# Side-chain substitutions in a minibinder against galactoside O-acetyltransferase

The target was a bacterial galactoside O-acetyltransferase. Its site comprised a helical stretch near the N-terminus, rich in aromatic, aliphatic and arginine side chains, and the loops that follow.

Target sequence: MVLIRLLWRRFWMILLRPAFRKCGKHVLFDPADHFTFQNVELGDYVAIGKGATFLATESRIILGNKVMLGPNVTIIGGNHNTSVVGKYMYDVLEKRPCDDEDVVIEDDVWVGSNAIILKGVTIRRGAIVAAGALVTKDVPPYSIVAGVPARVIKLRFDSLETTLEHERILYPPEQRLPVDVLIESVQSVYEKG

The starting binder had three helices and 63 residues: SDSDDFDEEFKYFNKKIKKAAKEQGLTLEEFLEKAIEVYEEDGDEEDRKEAKKYFKIFKELLK

Here is the predicted structure of the unmutated complex.
Amino acid sequence: MVLIRLLWRRFWMILLRPAFRKCGKHVLFDPADHFTFQNVELGDYVAIGKGATFLATESRIILGNKVMLGPNVTIIGGNHNTSVVGKYMYDVLEKRPCDDEDVVIEDDVWVGSNAIILKGVTIRRGAIVAAGALVTKDVPPYSIVAGVPARVIKLRFDSLETTLEHERILYPPEQRLPVDVLIESVQSVYEKG
Amino acid sequence: SDSDDFDEEFKYFNKKIKKAAKEQGLTLEEFLEKAIEVYEEDGDEEDRKEAKKYFKIFKELLK
């Protein structure tokens, strides 16, 4: 019974892949999870842990390639308009441009279990989001962010030199991140959160 | 029981698939054909054989 249920879930997963706005090769997700499918774009080799919630009615949630999300990750691409004086928020139908903003998760990102990612956030290449983090701002490349609200706590690799080696092995020269960008990521460890 | 749980899971996912098809402006049959095509392009030979078996079963259950 357990094996049959696992195959049955895989079957429903396969049937639902076209529901996404874009879905690359070798994407794994739980078909019972909650997605605004038409606004979710998935690259190749994406694993989404069980219990996911991706909500984006007027924005996109875009995952690149080689992305792993742990269980119970929540991504929210929008807010309700809170700025109208004299109306209950329930009664406000109009949205501001800033109320819905894309969420982008670039290649080679790992998002830990129970993380929450809010509208307008870009999680840059190679970053790690620790379990339970509330991500309200962009995450620099090859950084590890943690906490509520999340802030950079360390780099993924021990040194800029190791990060450059990682980039050199995986990416052709024209696709590598500029050294300036990687230096900024190193500097973010020493900044106030 | 296992049989009742299976029936409820089928109803749940069947509604979800029908909603997805409607959102794309497709009939259920058209949506299923797209799912087969995507899987045949993506999967290896073993996965394709397995998927074809389940698509046959699913079509019978939707009748």
């Amino acid at each position: 019974m357990v094996l049959i249920r696992l195959l049955w879930r895989r079957f429903w997963m396969i049937l639902l892949r076209p529901a996404f706005r874009k879905c690359g090769k070798h994407v794994l997700f739980d078909p019972a999870d909650h997605f605004t499918f038409q606004n979710v774009e998935l690259g190749d080799y994406v694993a989404i842990g069980k219990g996911a919630t991706f909500l984006a009615t007027e924005s996109r949630i875009i995952l690149g390639n080689k992305v792993m999300l742990g269980p119970n990750v929540t991504i929210i691409g929008g807010n309700h308009n809170t700025s109208v004086v004299g109306k209950y928020m329930y009664d406000v139908l109009e949205k501001r441009p800033c109320d819905d903003e894309d969420v982008v998760i670039e290649d080679d990102v790992w998002v830990g279990s129970n993380a929450i990612i809010l509208k307008g956030v870009t999680i840059r290449r190679g970053a790690i989001v620790a379990a339970g983090a509330l991500v309200t701002k962009d995450v620099p490349p090859y950084s590890i962010v943690a906490g509520v609200p999340a802030r950079v706590i360390k780099l993924r690799f021990d040194s800029l030199e190791t990060t450059l080696e990682h980039e050199r092995i995986l990416y052709p020269p024209e696709q590598r991140l500029p050294v300036d960008v990687l230096i900024e990521s190193v500097q973010s460890v020493y900044e106030k959160g | 029981s296992d049989s009742d749980d299976f029936d409820e899971e089928f109803k749940y996912f069947n509604k979800k698939i029908k909603k997805a098809a409607k959102e794309q402006g497709l009939t259920l049959e058209e949506f299923l054909e797209k799912a087969i095509e995507v899987y045949e392009e993506d999967g290896d030979e073993e996965d394709r054989k397995e998927a074809k078996k389940y698509f046959k079963i699913f079509k019978e259950l939707l009748k």

Every structure and binding outcome here came from computation, and none was measured. Each mutant was made from, and compared with, the current lead, meaning the best design up to that point. Residues belong to the binder unless assigned to the target.

## Phe58Tyr

Phe58, on helix 3, lay against target Phe11, Trp12 and Leu15. With tyrosine there, the predicted grip tightened greatly, and this mutant became the current lead. The ring stayed on target Trp12 and Leu15, while Tyr39 gained a hydrogen bond to the target's Ile14 backbone. The new hydroxyl had no evident partner, so the benefit may have been indirect.

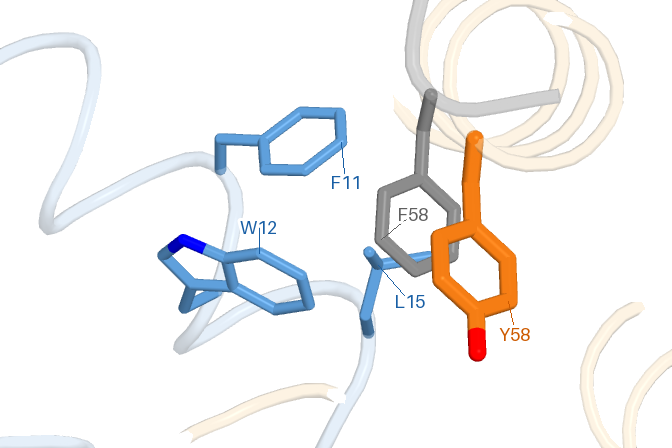
Phe58Tyr, with the old side chain in gray, the new in orange, and target Phe11, Trp12 and Leu15 in blue. These views use one predicted model apiece and draw its polar contacts as dashes; some don't hold up in repeat predictions, and the text doesn't count them.

## Phe6Asp/Ala20Trp

On helix 1, Phe6 covered target Ile4, Arg5 and Trp8, and Ala20 met target Ala19. The bottom line was poorer predicted binding. Asp6 only grazed its neighbours, and Trp20 reached nothing beyond target Ala19. Lost aromatic packing was a plausible cause, though the bulky tryptophan may have contributed.

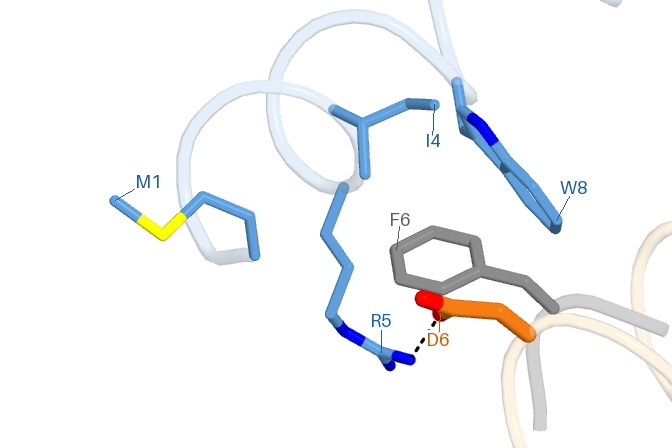
Phe6Asp beside target Met1, Ile4, Arg5 and Trp8.

## Phe10Asn/Phe13Asn

Also on helix 1, Phe10 rested on target Trp8 and Trp12, and Phe13 on target Trp12, Pro31 and Ala32. Given both substitutions, the complex was predicted to be far less stable. Both asparagines still touched target Trp12, Asn10 with a hydrogen bond, but lost their other partners. Small amides probably could not replace rings on so nonpolar a surface.

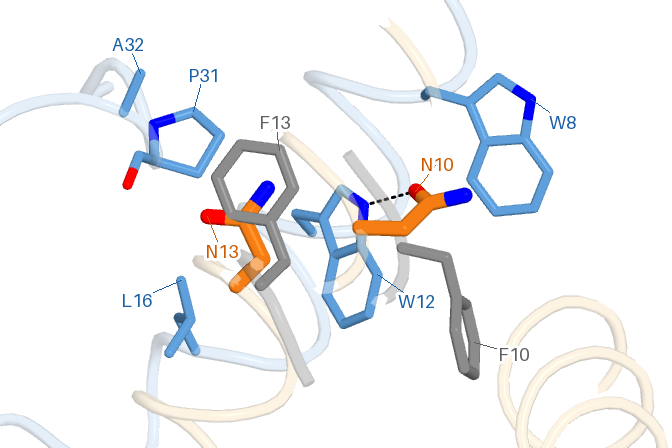
Phe10Asn/Phe13Asn with target Trp8, Trp12, Pro31 and Ala32.

## Glu23Phe/Phe31Asp

Glu23 on helix 1 touched target Gln38, and Phe31 on helix 2 covered target Pro18 and Ala19. This mutant's modelled grip loosened. Phe23 kept the glutamate's contact, but Asp31 found no lasting partner and Gln24 lost its hydrogen bond to the target's Pro18 backbone. That suggested position 31 as the cause without isolating it.

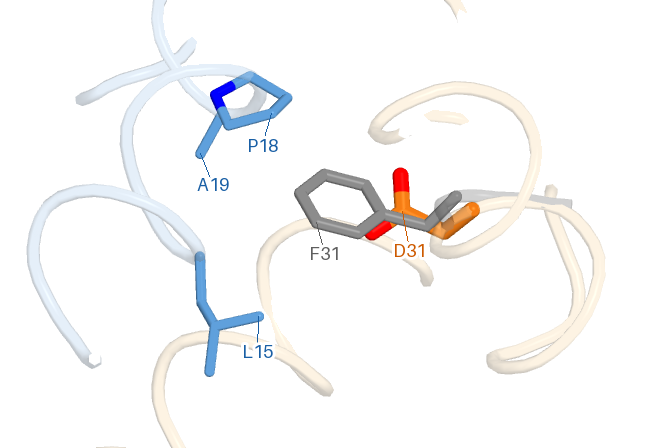
Phe31Asp near target Leu15, Pro18 and Ala19.

## Phe55Leu

Phe55, on helix 3, leaned on target Leu15. On balance, predicted binding was essentially unaffected, and the current lead stood. Leucine scarcely reached target Leu15, so this contact seemed dispensable, perhaps because Ile17 and Tyr58 also covered that residue.

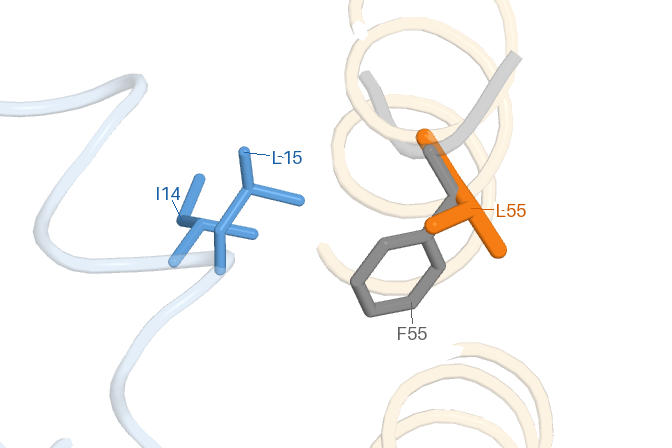
Phe55Leu beside target Ile14 and Leu15.

## Phe6Asp/Phe13Leu

Phe6 had contacted target Ile4, Arg5 and Trp8, while Phe13 spanned target Trp12, Pro31 and Ala32. With this pair replaced, the computed complex was less stable. Leu13 kept the ring's partners, whereas Asp6 held only target Arg5, through a salt bridge. Glu9 switched from target Arg5 to target Arg9, so the new acid may simply have displaced an existing ion pair while giving up packing.

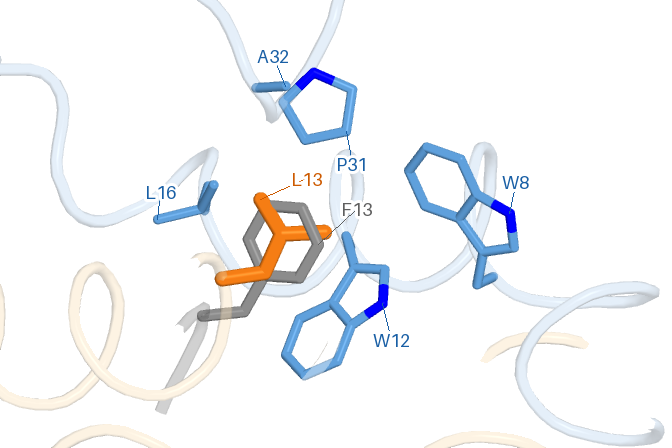
Phe13Leu among target Trp12, Leu16, Pro31 and Ala32.

## Phe10Asn

Here Phe10, which bridged target Trp8 and Trp12, was changed alone. The predicted hold on the target weakened. Asn10 hydrogen-bonded to target Trp8 but left target Trp12, and Glu9 lost its own bond to target Trp8. A polar contact with one indole apparently did not repay lost packing across both.

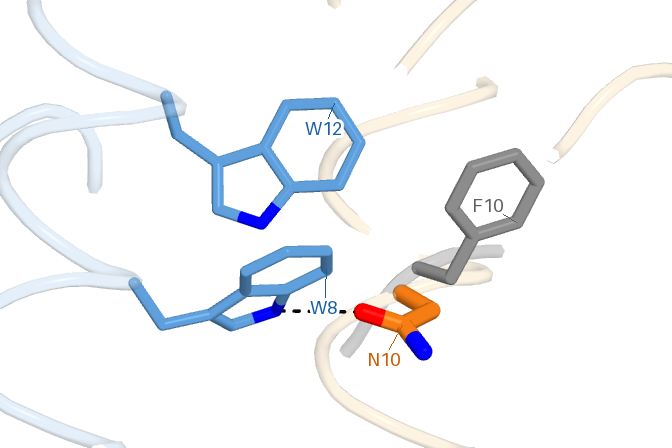
Phe10Asn with target Trp8 and Trp12.

## Asn14Arg

Asn14, on helix 1, only brushed target Trp12. The net result of arginine was poorer predicted binding. Arg14 was just as peripheral, so its own contacts did not explain this. Elsewhere, Glu9 and Tyr39 lost hydrogen bonds to the target, although helix 2 gained some packing.

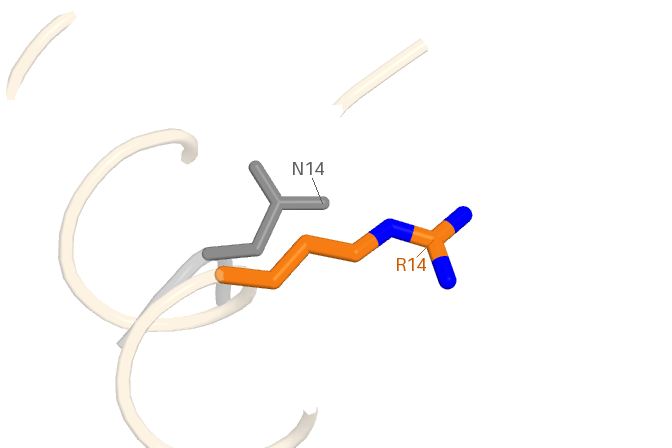
Asn14Arg, with no target residue close enough to be drawn.

## Phe31Tyr/Asp42Asn

On helix 2, Phe31 sat over target Pro18 and Ala19, and Asp42 formed a salt bridge with target Arg17. Once the binder carried both substitutions, the modelled complex was more stable, and this became the current lead. Tyr31 kept the packing and hydrogen-bonded to the target backbone at Leu15 and Ala19. Asn42 traded the salt bridge for a backbone hydrogen bond with the same arginine. Either change could have supplied the gain.

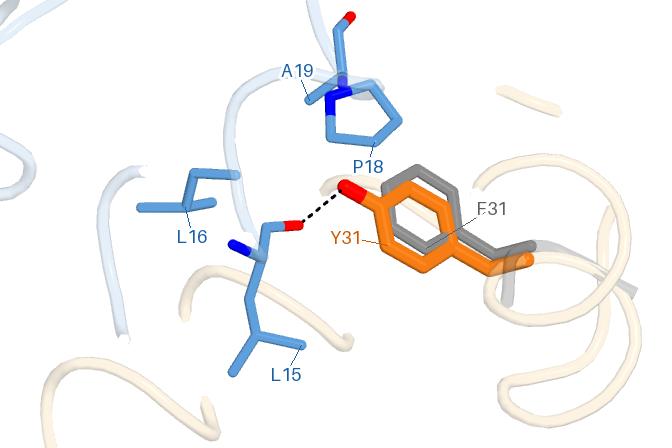
Phe31Tyr against target Leu15, Leu16, Pro18 and Ala19.

## Phe13Ile/Phe55Asn

Phe13 touched target Trp12, Pro31 and Ala32, and Phe55 touched target Leu15. The predicted grip neither tightened nor loosened appreciably, and the pair was not kept. Ile13 settled against target Trp12, Leu16 and Pro31, while Asn55 made almost no contact. Unless the effects cancelled, a sizeable aliphatic group sufficed at position 13.

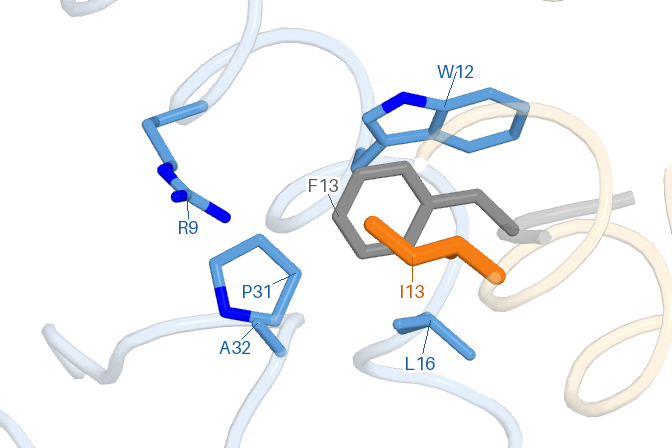
Phe13Ile among target Trp12, Leu16, Pro31 and Ala32.

## Tyr31Arg/Tyr58Ser

Tyr31 bonded to the target backbone and covered target Pro18 and Ala19, while Tyr58 now lay on target Phe11, Trp12 and Leu15. The upshot was far poorer predicted binding. The binder could not be placed reliably, so no new contacts could be read. Removing aromatic anchors from two helices at once was the likely reason.

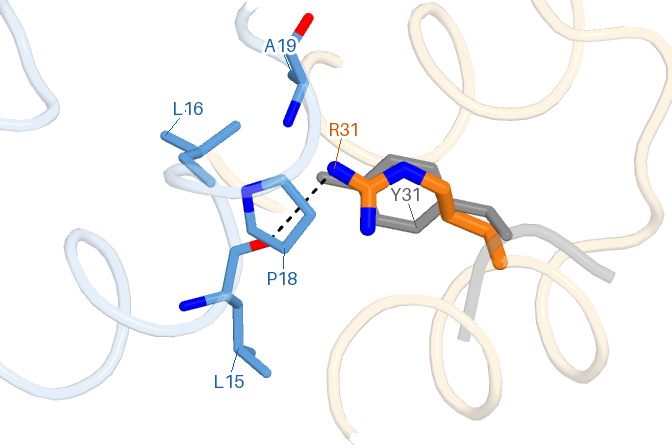
Tyr31Arg with target Leu15, Leu16, Pro18 and Ala19.

## Glu9Phe/Asn14Leu

Glu9, on helix 1, paired with target Arg5 and hydrogen-bonded to target Trp8, while Asn14 hardly met target Trp12. With both made hydrophobic, the complex was expected to be much less stable. Phe9 had no consistent partner and Leu14 stayed marginal. Losing the carboxylate probably mattered, but position 14 had already proved sensitive alone.

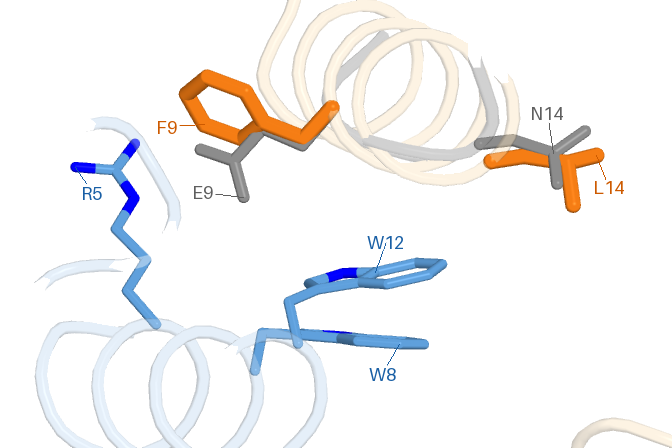
Glu9Phe/Asn14Leu near target Arg5, Trp8 and Trp12.

## Asp47Glu/Phe55Ala

On helix 3, Asp47 just skimmed target His26, and Phe55 rested on target Leu15. The computed grip tightened, making this mutant the current lead. Glu47 formed a salt bridge with target Arg17, lay against target His26 and hydrogen-bonded to its backbone. Ala55 made little contact. Glutamate's extra methylene plausibly supplied the reach, although that substitution was never tested alone.

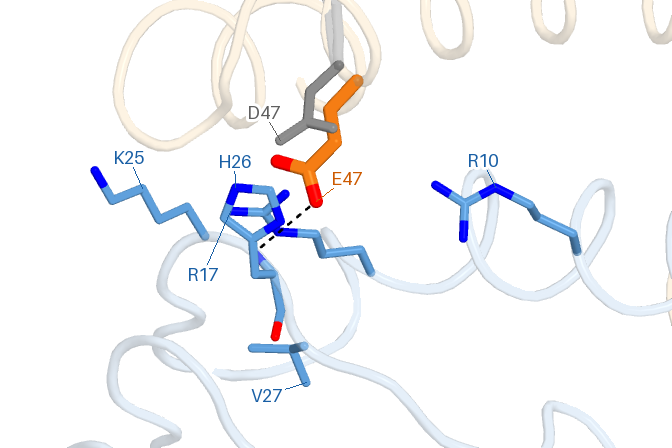
Asp47Glu with target Arg10, Arg17, Lys25 and His26.

## Phe6Asp/Tyr54Gly

Phe6 covered target Ile4, Arg5 and Trp8, and Tyr54 on helix 3 nestled among target Phe11, Ile14 and Leu15. Overall, predicted binding was poorer. Asp6 offered only a salt bridge to target Arg5, and Gly54 left its patch nearly untouched. Both losses of packing probably counted, and glycine may also have destabilized the helix.

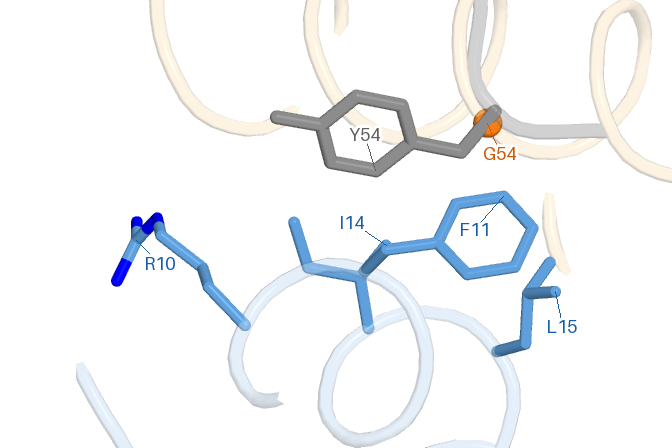
Tyr54Gly beside target Arg10, Phe11, Ile14 and Leu15.

## Glu50Tyr/Ala51Ile

On helix 3, Glu50 formed a salt bridge with target Arg10, and Ala51 scarcely reached target Ile14. With the larger side chains, the modelled complex was less stable. Tyr50 spread over target Leu7, Arg10, Phe11 and Ile14 and bonded to the target's Leu7 backbone, while Ile51 met target Ile14. The added contact apparently did not offset losing the salt bridge and, elsewhere, the Glu9 hydrogen bond.

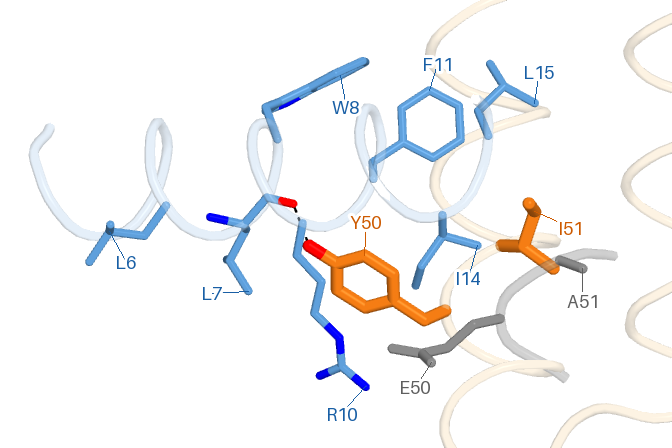
Glu50Tyr/Ala51Ile against target Leu7, Arg10, Phe11 and Ile14.

## What the target wants from a binder

The best design carried Phe31Tyr/Asp42Asn/Asp47Glu/Phe55Ala/Phe58Tyr and was predicted, with a confidently modelled interface, to bind far better than the start.

Final sequence: SDSDDFDEEFKYFNKKIKKAAKEQGLTLEEYLEKAIEVYEENGDEEERKEAKKYAKIYKELLK

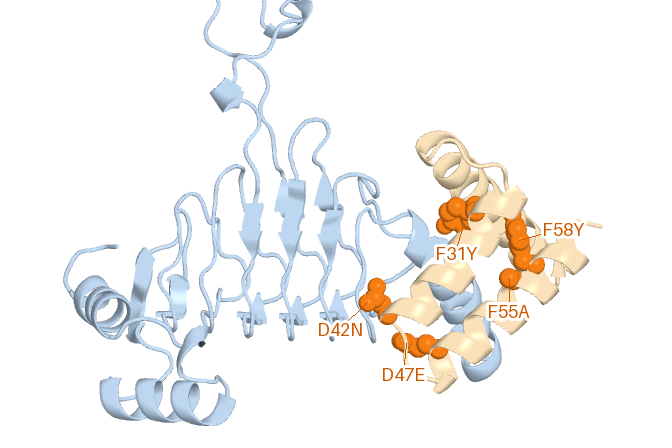
The final complex, with the target pale blue, the binder pale orange and the side chains that differ from the start as orange spheres.

The predictions favored aromatic side chains at binder positions 6, 10, 54 and 58, covering the target's hydrophobic face from Ile4 to Leu15. The cleanest evidence was for tyrosine over phenylalanine at 58 and phenylalanine over asparagine at 10, since the other rings were changed only in pairs. Position 13 appeared to need hydrophobic bulk, and position 31 suited a tyrosine that could both pack and bond to the target backbone. Position 55 tolerated smaller residues.

Around that core, the models favored glutamates at 9, 47 and 50, facing target Arg5, Arg17 and Arg10 respectively, with Asn42 beside the target's loop. They argued against exchanging the core rings for small or charged residues, trading Glu9 or Glu50 for aromatic bulk, and placing arginine at the peripheral position 14.